Designing a minibinder against a DUF1573 protein

The target is a DUF1573 domain-containing protein from Bacteroidota, possibly a single domain of it.

Target sequence: MKKVIFIFAIIVSIAACKNEDKKTTSGSTTELTAEEKERSKTDSSNFTSIQWLDSTFLDLGKVKKGETVEVSFRFKNTGNKQLVIADVSAGCGCTIPEKPQQPFAPGEEGVIKAKFESKNQNVGPHQKPVYVTANTNTPNPILLNFKVEITE

The starting binder, 65 residues long: SDDFFASDDPENFDQDQDNYFQRHGGKFSEEEQEELQERLQRKLQRWYRRKHPKKYRALMRYFAQ

Structure prediction before any mutation:
Amino acid sequence: MKKVIFIFAIIVSIAACKNEDKKTTSGSTTELTAEEKERSKTDSSNFTSIQWLDSTFLDLGKVKKGETVEVSFRFKNTGNKQLVIADVSAGCGCTIPEKPQQPFAPGEEGVIKAKFESKNQNVGPHQKPVYVTANTNTPNPILLNFKVEITE
Amino acid sequence: SDDFFASDDPENFDQDQDNYFQRHGGKFSEEEQEELQERLQRKLQRWYRRKHPKKYRALMRYFAQ
Repeated sequence: MKKVIFIFAIIVSIAACKNEDKKTTSGSTTELTAEEKERSKTDSSNFTSIQWLDSTFLDLGKVKKGETVEVSFRFKNTGNKQLVIADVSAGCGCTIPEKPQQPFAPGEEGVIKAKFESKNQNVGPHQKPVYVTANTNTPNPILLNFKVEITE
Repeated sequence: SDDFFASDDPENFDQDQDNYFQRHGGKFSEEEQEELQERLQRKLQRWYRRKHPKKYRALMRYFAQ
């Protein structure tokens, strides 16, 4: 008699906890796992997060034609994995990027640098890209831009 | 709104962007510039995945080390 009452009381409590999820939640668990596996085929589990400390767009102001200026895009690894800058490139030879060689630990800061050569650019306003590839949840490539007004 | 992307080739992305910027005299508000940046980034990312799947896979392998 004592064991039967105890089992019945436990079973009722367990059933109430099992019904807590409304059963609809249990039905989608397998589908979510399959969805995560499909995303793992296309995404890396070693990805981290990057924060651009100033902006992904910088205004260099006025630059006299013939001058070379440096643009700097500061960033922070805000995720929990090593941040690796795999590539830094530009669309034209007027912009010469410098790739950081070392990985960046969680919370560590770095800089993407590029030199802009105004010698062969027309006087007036310009906007130029710098492309970054890294192990980030932000889709690659990451677009950085700067603007400059070239003056006589 | 997508007219400044005259080429599907990312090697022309710099020139197309610069031409568009110059046609407007470089006169975008900060908000307009941020919107343009986000649109350009999304278009570049979609193009990269579709046109350069080998480079994308190499990036994934590089990060797996």

The site consists mainly of strands and loops. Binder helix 2 meets a largely polar stretch around target H126, Q127 and K128, helix 3 crosses target Y131, P141 and L143, and helix 4 reaches target F47, A86 and T133. All structures and outcomes here are computed, not measured. Each variant is made from the best design so far and compared with it.

What does L44M do in binder helix 3? The calculation has no real preference, so leucine stays. L44 rests against target Y131, P141 and L143, while methionine keeps Y131 and P141 but leaves L143. New hydrogen bonds from binder Q17 and Q22 to the target backbone may offset that loss.

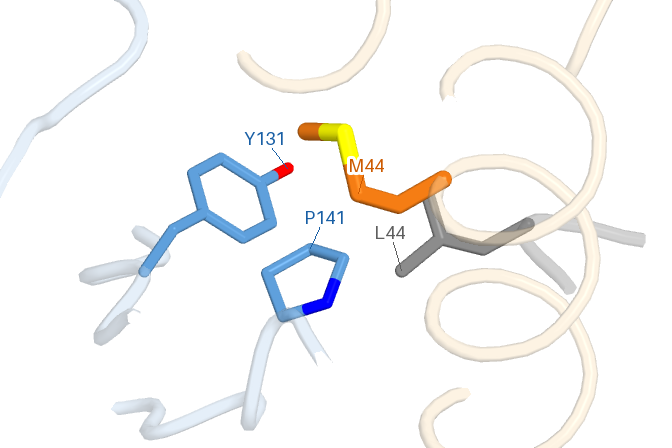
L44M near target Y131 and P141, with the old binder overlaid on the new pose, the old side chain gray, the new one orange and target residues blue. Only one of the repeated predictions is pictured each time, with dashes for its possible hydrogen bonds; some don't hold up in repeat predictions, and the text doesn't count them.

How does F63M fare in binder helix 4? It is neither favored nor disfavored, and is not kept. The phenylalanine ring lies against target F47, A86, A134 and N135, whereas methionine finds no lasting partner. The contacts do not explain why this loss costs so little.

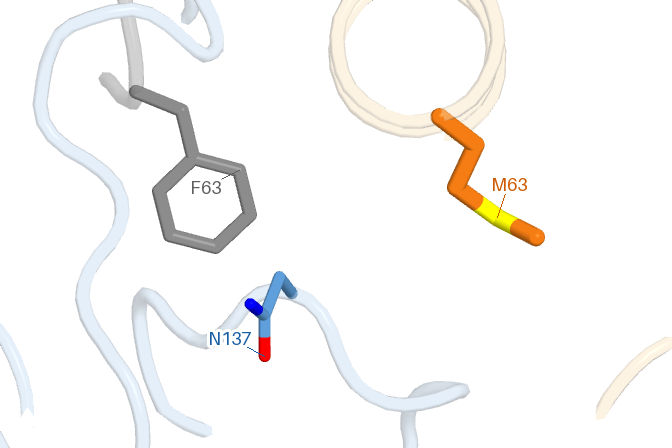
F63M near target N137, with the old binder overlaid on the new pose.

What happens with L40M in binder helix 3 and L59D in helix 4? The calculation strongly favors the pair, and both carry forward. L40 packs against target L143, while methionine only grazes Q127, L143 and N145. At binder position 59, aspartate keeps leucine's contact with target T133 and gives up N140. A charged group may suit these polar surroundings better, but neither substitution can be credited alone.

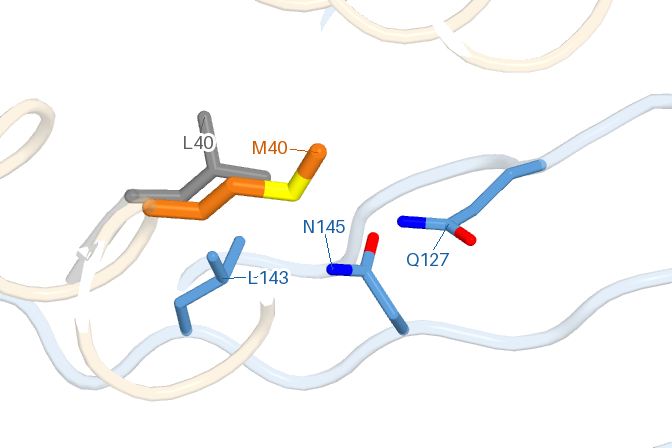
L40M beside target Q127, L143 and N145.

What about Q22N in binder helix 2 together with L44M? This variant is disfavored and dropped. The shorter asparagine trades glutamine's hydrogen bond to target H126 for one to the backbone of P125. Methionine again leaves target L143, and binder F13 comes away from target Y131 and L143, so hydrophobic contacts change along with polar ones.

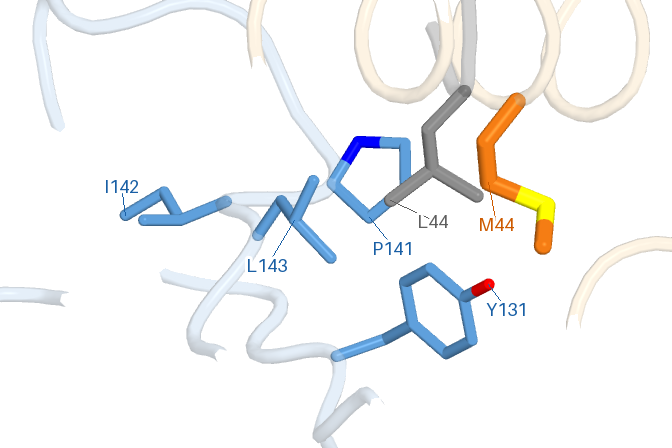
L44M among target Y131, P141, I142 and L143.

How do D18E in binder helix 2 and D59L in helix 4 fare? They are strongly disfavored. Glutamate keeps aspartate's hydrogen bonds to target H126 and the Q127 backbone, and its salt bridge with K128, while leucine still touches target T133. Nearby, binder Q22 loses its bond to target H126. The longer acid may disturb its neighbors, or restoring leucine may undo an earlier gain.

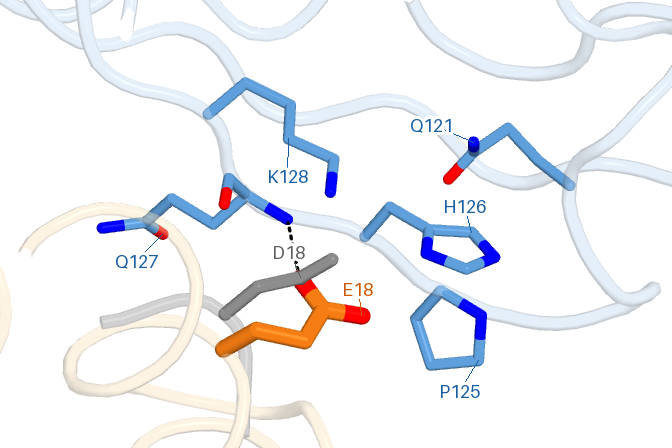
D18E beside target H126, Q127 and K128.

What does Q22N do alone? The calculation disfavors it. Asparagine, one carbon shorter than glutamine, loses the hydrogen bond to target H126 and merely brushes P125. Binder F13 and Q41 also lose packing against target L143. Reach seems to matter here, and this substitution could account for the earlier result with L44M.

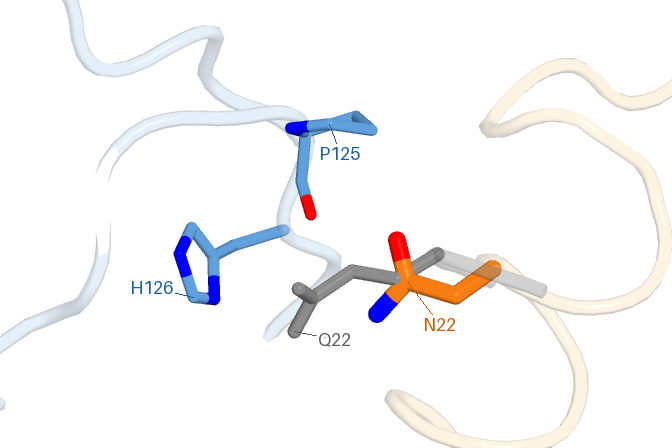
Q22N near target P125 and H126.

What follows from Q45H in binder helix 3 and F63Y in helix 4? The pair is disfavored. Histidine stays against target P139, with the hydrogen bond moving from that residue's backbone to the backbone of P141. Tyrosine leaves phenylalanine's patch around target F47 and A86 and only skims T136. Its hydroxyl may fit that patch poorly, though this variant does not isolate the effect.

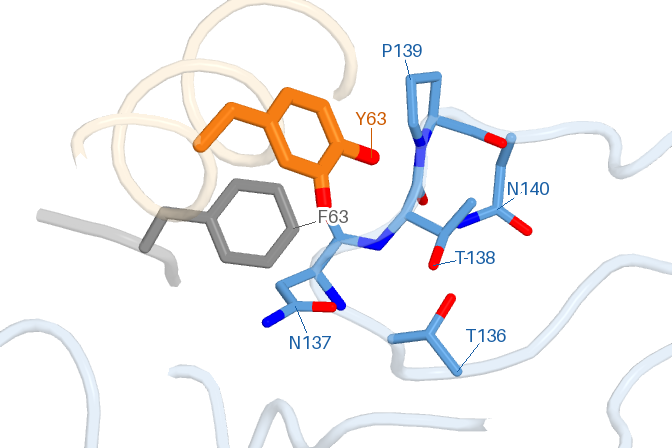
F63Y near target T136, N137 and N140, with the old binder overlaid on the new pose.

How does the calculation treat R39K in binder helix 3? It is disfavored, although the positive charge is preserved. Neither side chain holds a contact with the target. Binder Q37 loses its hydrogen bond to the target T56 backbone while other contacts form, so the cause is unclear and possibly indirect.

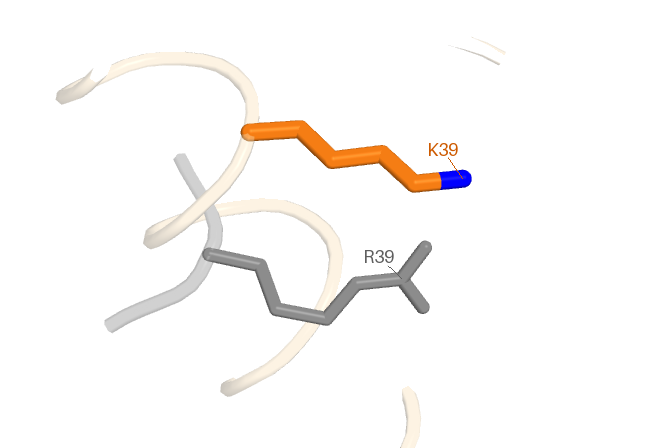
R39K, with no target residue near enough to draw.

What does Q33F do in binder helix 3? It is strongly disfavored. Both side chains lie against target F57, but only glutamine can also hydrogen bond to Q127. Binder F13 loses packing, and binder D14 loses its salt bridge with target K128, suggesting that the bulky ring unsettles neighboring helix 2.

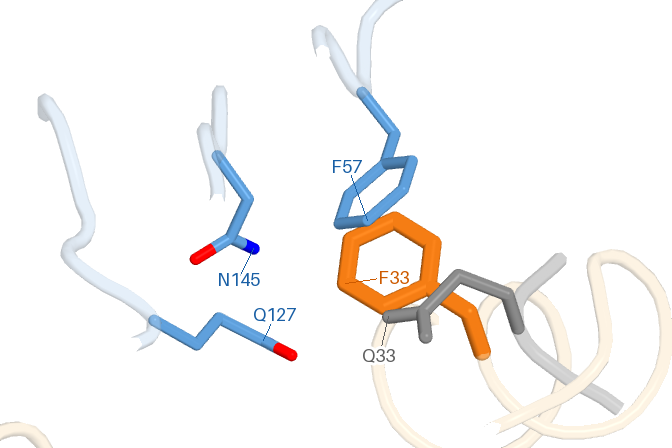
Q33F beside target F57, Q127 and N145.

What about P10D, in the binder loop before helix 2? The calculation favors it, and it joins the best design so far. Neither residue has a stable target contact, but binder F13 gains packing against target P129, and binder Q45 gains packing and a backbone hydrogen bond at target P141. Replacing rigid proline may let the helices settle differently.

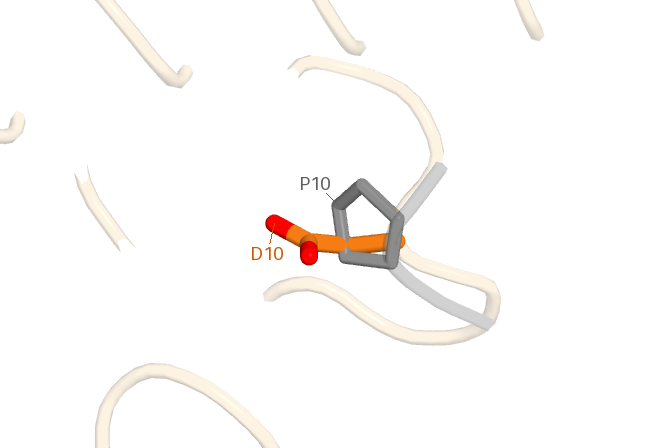
P10D, with no target residue close enough to show.

How does Q41W fare in binder helix 3? It is disfavored, so glutamine stays. Q41 touches target L143 and hydrogen bonds to its backbone. Tryptophan spreads across target T138, P139, I142 and L143 and bonds to the P141 backbone instead. Binder F13, Q45 and M60 lose packing, so the larger footprint may come at their expense.

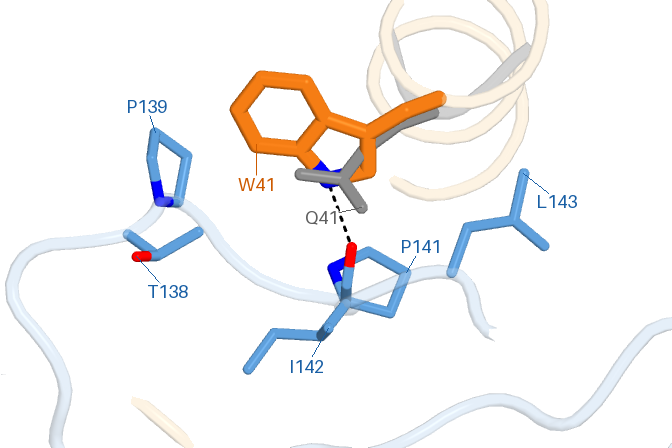
Q41W against target T138, P139, P141, I142 and L143.

What happens with A6D in binder helix 1 and K55Q in helix 4? The calculation strongly disfavors this variant. Position 6 has no regular target partner before or after. K55 forms a salt bridge with target D87, and neutral glutamine loses that contact entirely. The missing charge pair is a plausible cause, although A6D may contribute.

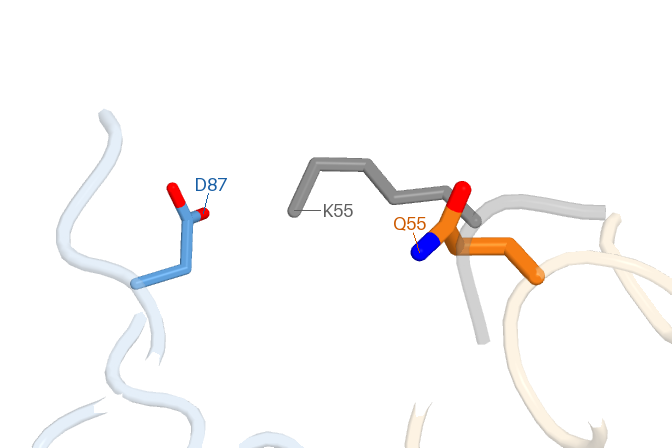
K55Q near target D87.

What do Y48R and R49G do in binder helix 3? Together they are strongly disfavored. Arginine preserves tyrosine's contact with target P141, but glycine loses the hydrogen bond from R49 to the target N140 backbone. Binder D14 also loses its salt bridge with target K128. Glycine tends to destabilize helices, which may add to the cost.

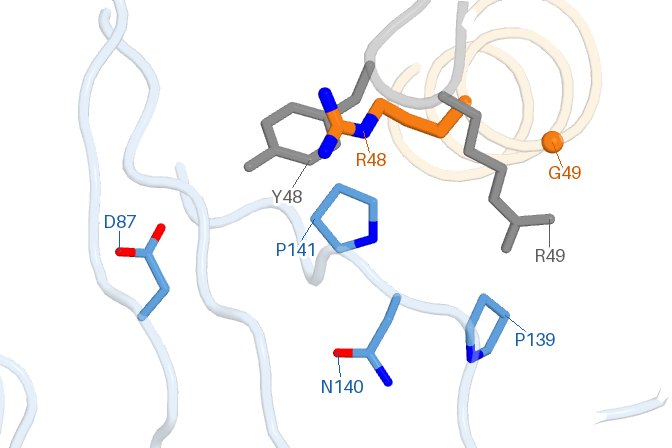
Y48R and R49G near target D87, P139, N140 and P141.

How does L44M fare in a binder carrying P10D, L40M and L59D? Here it is favored and carried forward. Methionine now keeps all of leucine's partners, target Y131, P141 and L143. Binder W47 also reaches target Y131, and binder D14 and Q17 gain hydrogen bonds. Both earlier M44 variants lose the L143 contact at this position, so the value of this flexible side chain appears to depend on its surroundings.

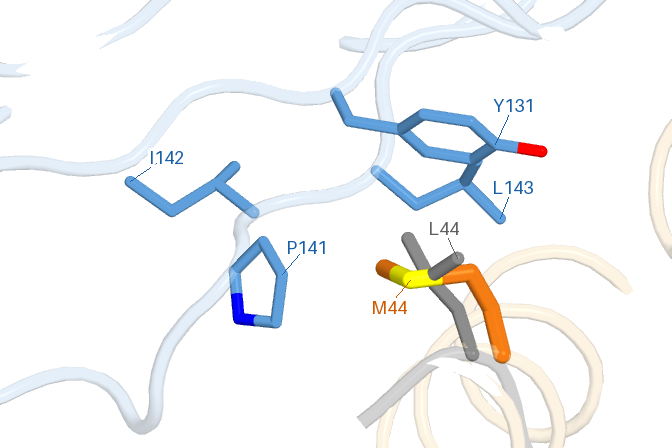
L44M beside target Y131, P141, I142 and L143.

What about M40F in binder helix 3 with D59F in helix 4? The calculation disfavors the pair. Like methionine, F40 only grazes target L143, also brushing Q127 and N145. F59 adds target A134 and N140 to aspartate's contact with T133, but binder Q45, R49 and K55 each lose an interaction. The added bulk may displace those neighbors.

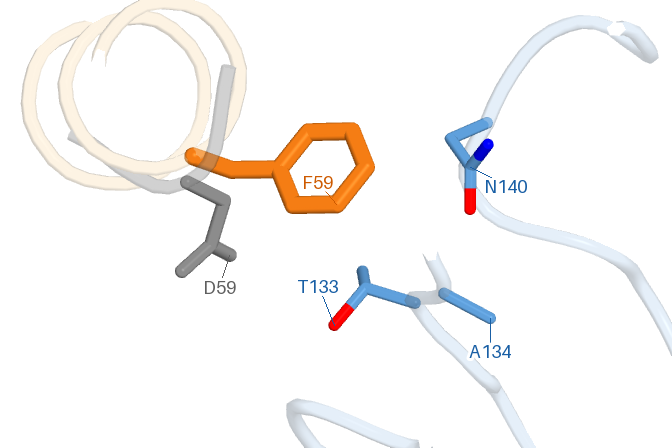
D59F beside target T133, A134 and N140, with the old binder overlaid on the new pose.

What does F63H do in binder helix 4? It is strongly disfavored. Phenylalanine covers target F47, A86, T133, A134 and N135, with a backbone hydrogen bond to N46, whereas histidine retains only F47. A smaller, more polar ring probably suits this patch poorly. Lost contacts alone may not explain it, since F63M sheds its contacts without penalty in the starting design.

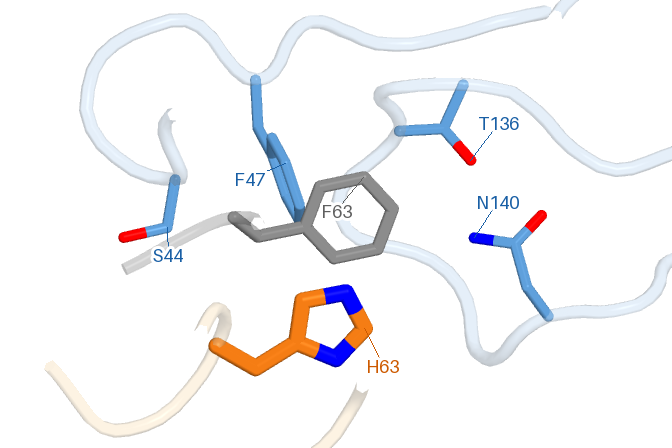
F63H near target S44, F47, T136 and N140, with the old binder overlaid on the new pose.

How do Q45H in binder helix 3 and K55Y in helix 4 fare? This variant is strongly disfavored. Histidine keeps packing against target P139 and bonding to the P141 backbone, but lacks glutamine's other contacts along that loop. Tyrosine loses lysine's salt bridge with target D87. Both positions also change in earlier disfavored pairs, so either could be responsible.

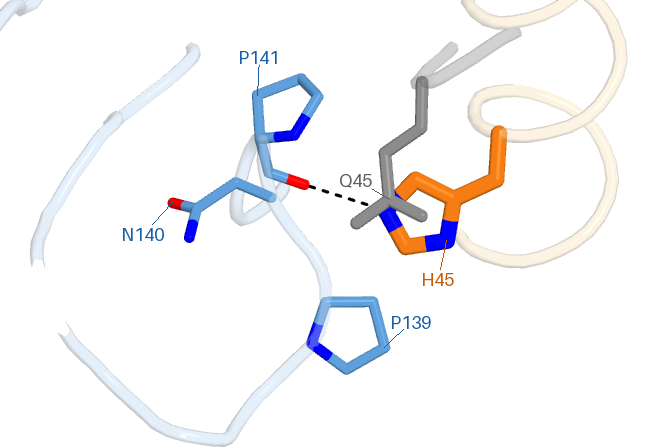
Q45H beside target P139, N140 and P141.

What happens with A64L in binder helix 4? The calculation is essentially indifferent, and alanine stays. Both side chains touch target D43, and the larger leucine finds no additional partner.

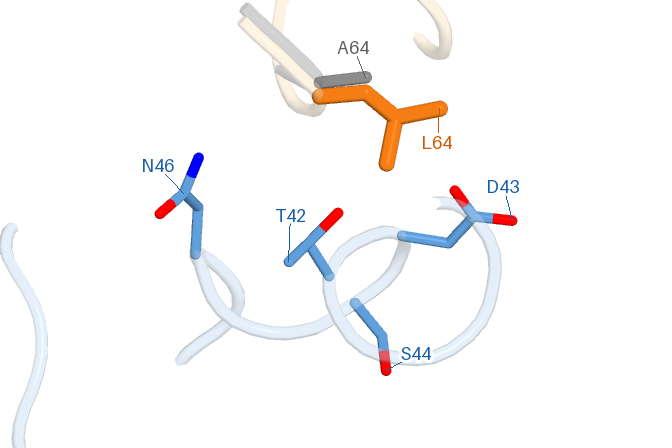
A64L near target T42, D43, S44 and N46.

The best design overall carries P10D, L40M, L44M and L59D. The calculation strongly favors it over the start and predicts its interface with confidence.

Final sequence: SDDFFASDDDENFDQDQDNYFQRHGGKFSEEEQEELQERMQRKMQRWYRRKHPKKYRADMRYFAQ

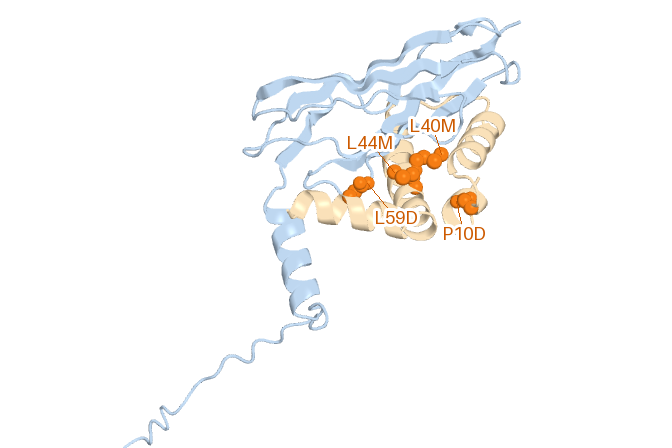
The final complex, with the target pale blue, the binder pale orange and the side chains from P10D, L40M, L44M and L59D as orange spheres.

What does this target want from a binder? Along helix 2, the predictions favor the acids D14 and D18 facing target K128, the glutamines Q17 and Q22 reaching target Q127 and H126, and aromatic packing from binder F13 and F21. In helix 3, binder Q37, Q41, Q45 and R49 supply hydrogen bonds to the target backbone, while flexible, hydrophobic M44 covers target Y131, P141 and L143. In helix 4, the favored design places positive K55 opposite target D87 and nonpolar F63 against target F47 and A86. Several of these roles rest on modelled contacts or paired substitutions only.

The predictions also favor aspartate at binder position 10, and M40 with D59 as a pair. They argue against shortening binder Q22, swapping R39 for lysine, putting large rings at 33 or 41, or using a polar ring at 63. With less certainty, because the substitutions come in pairs, they also argue against giving up binder D18, Q45, R49, K55 or D59.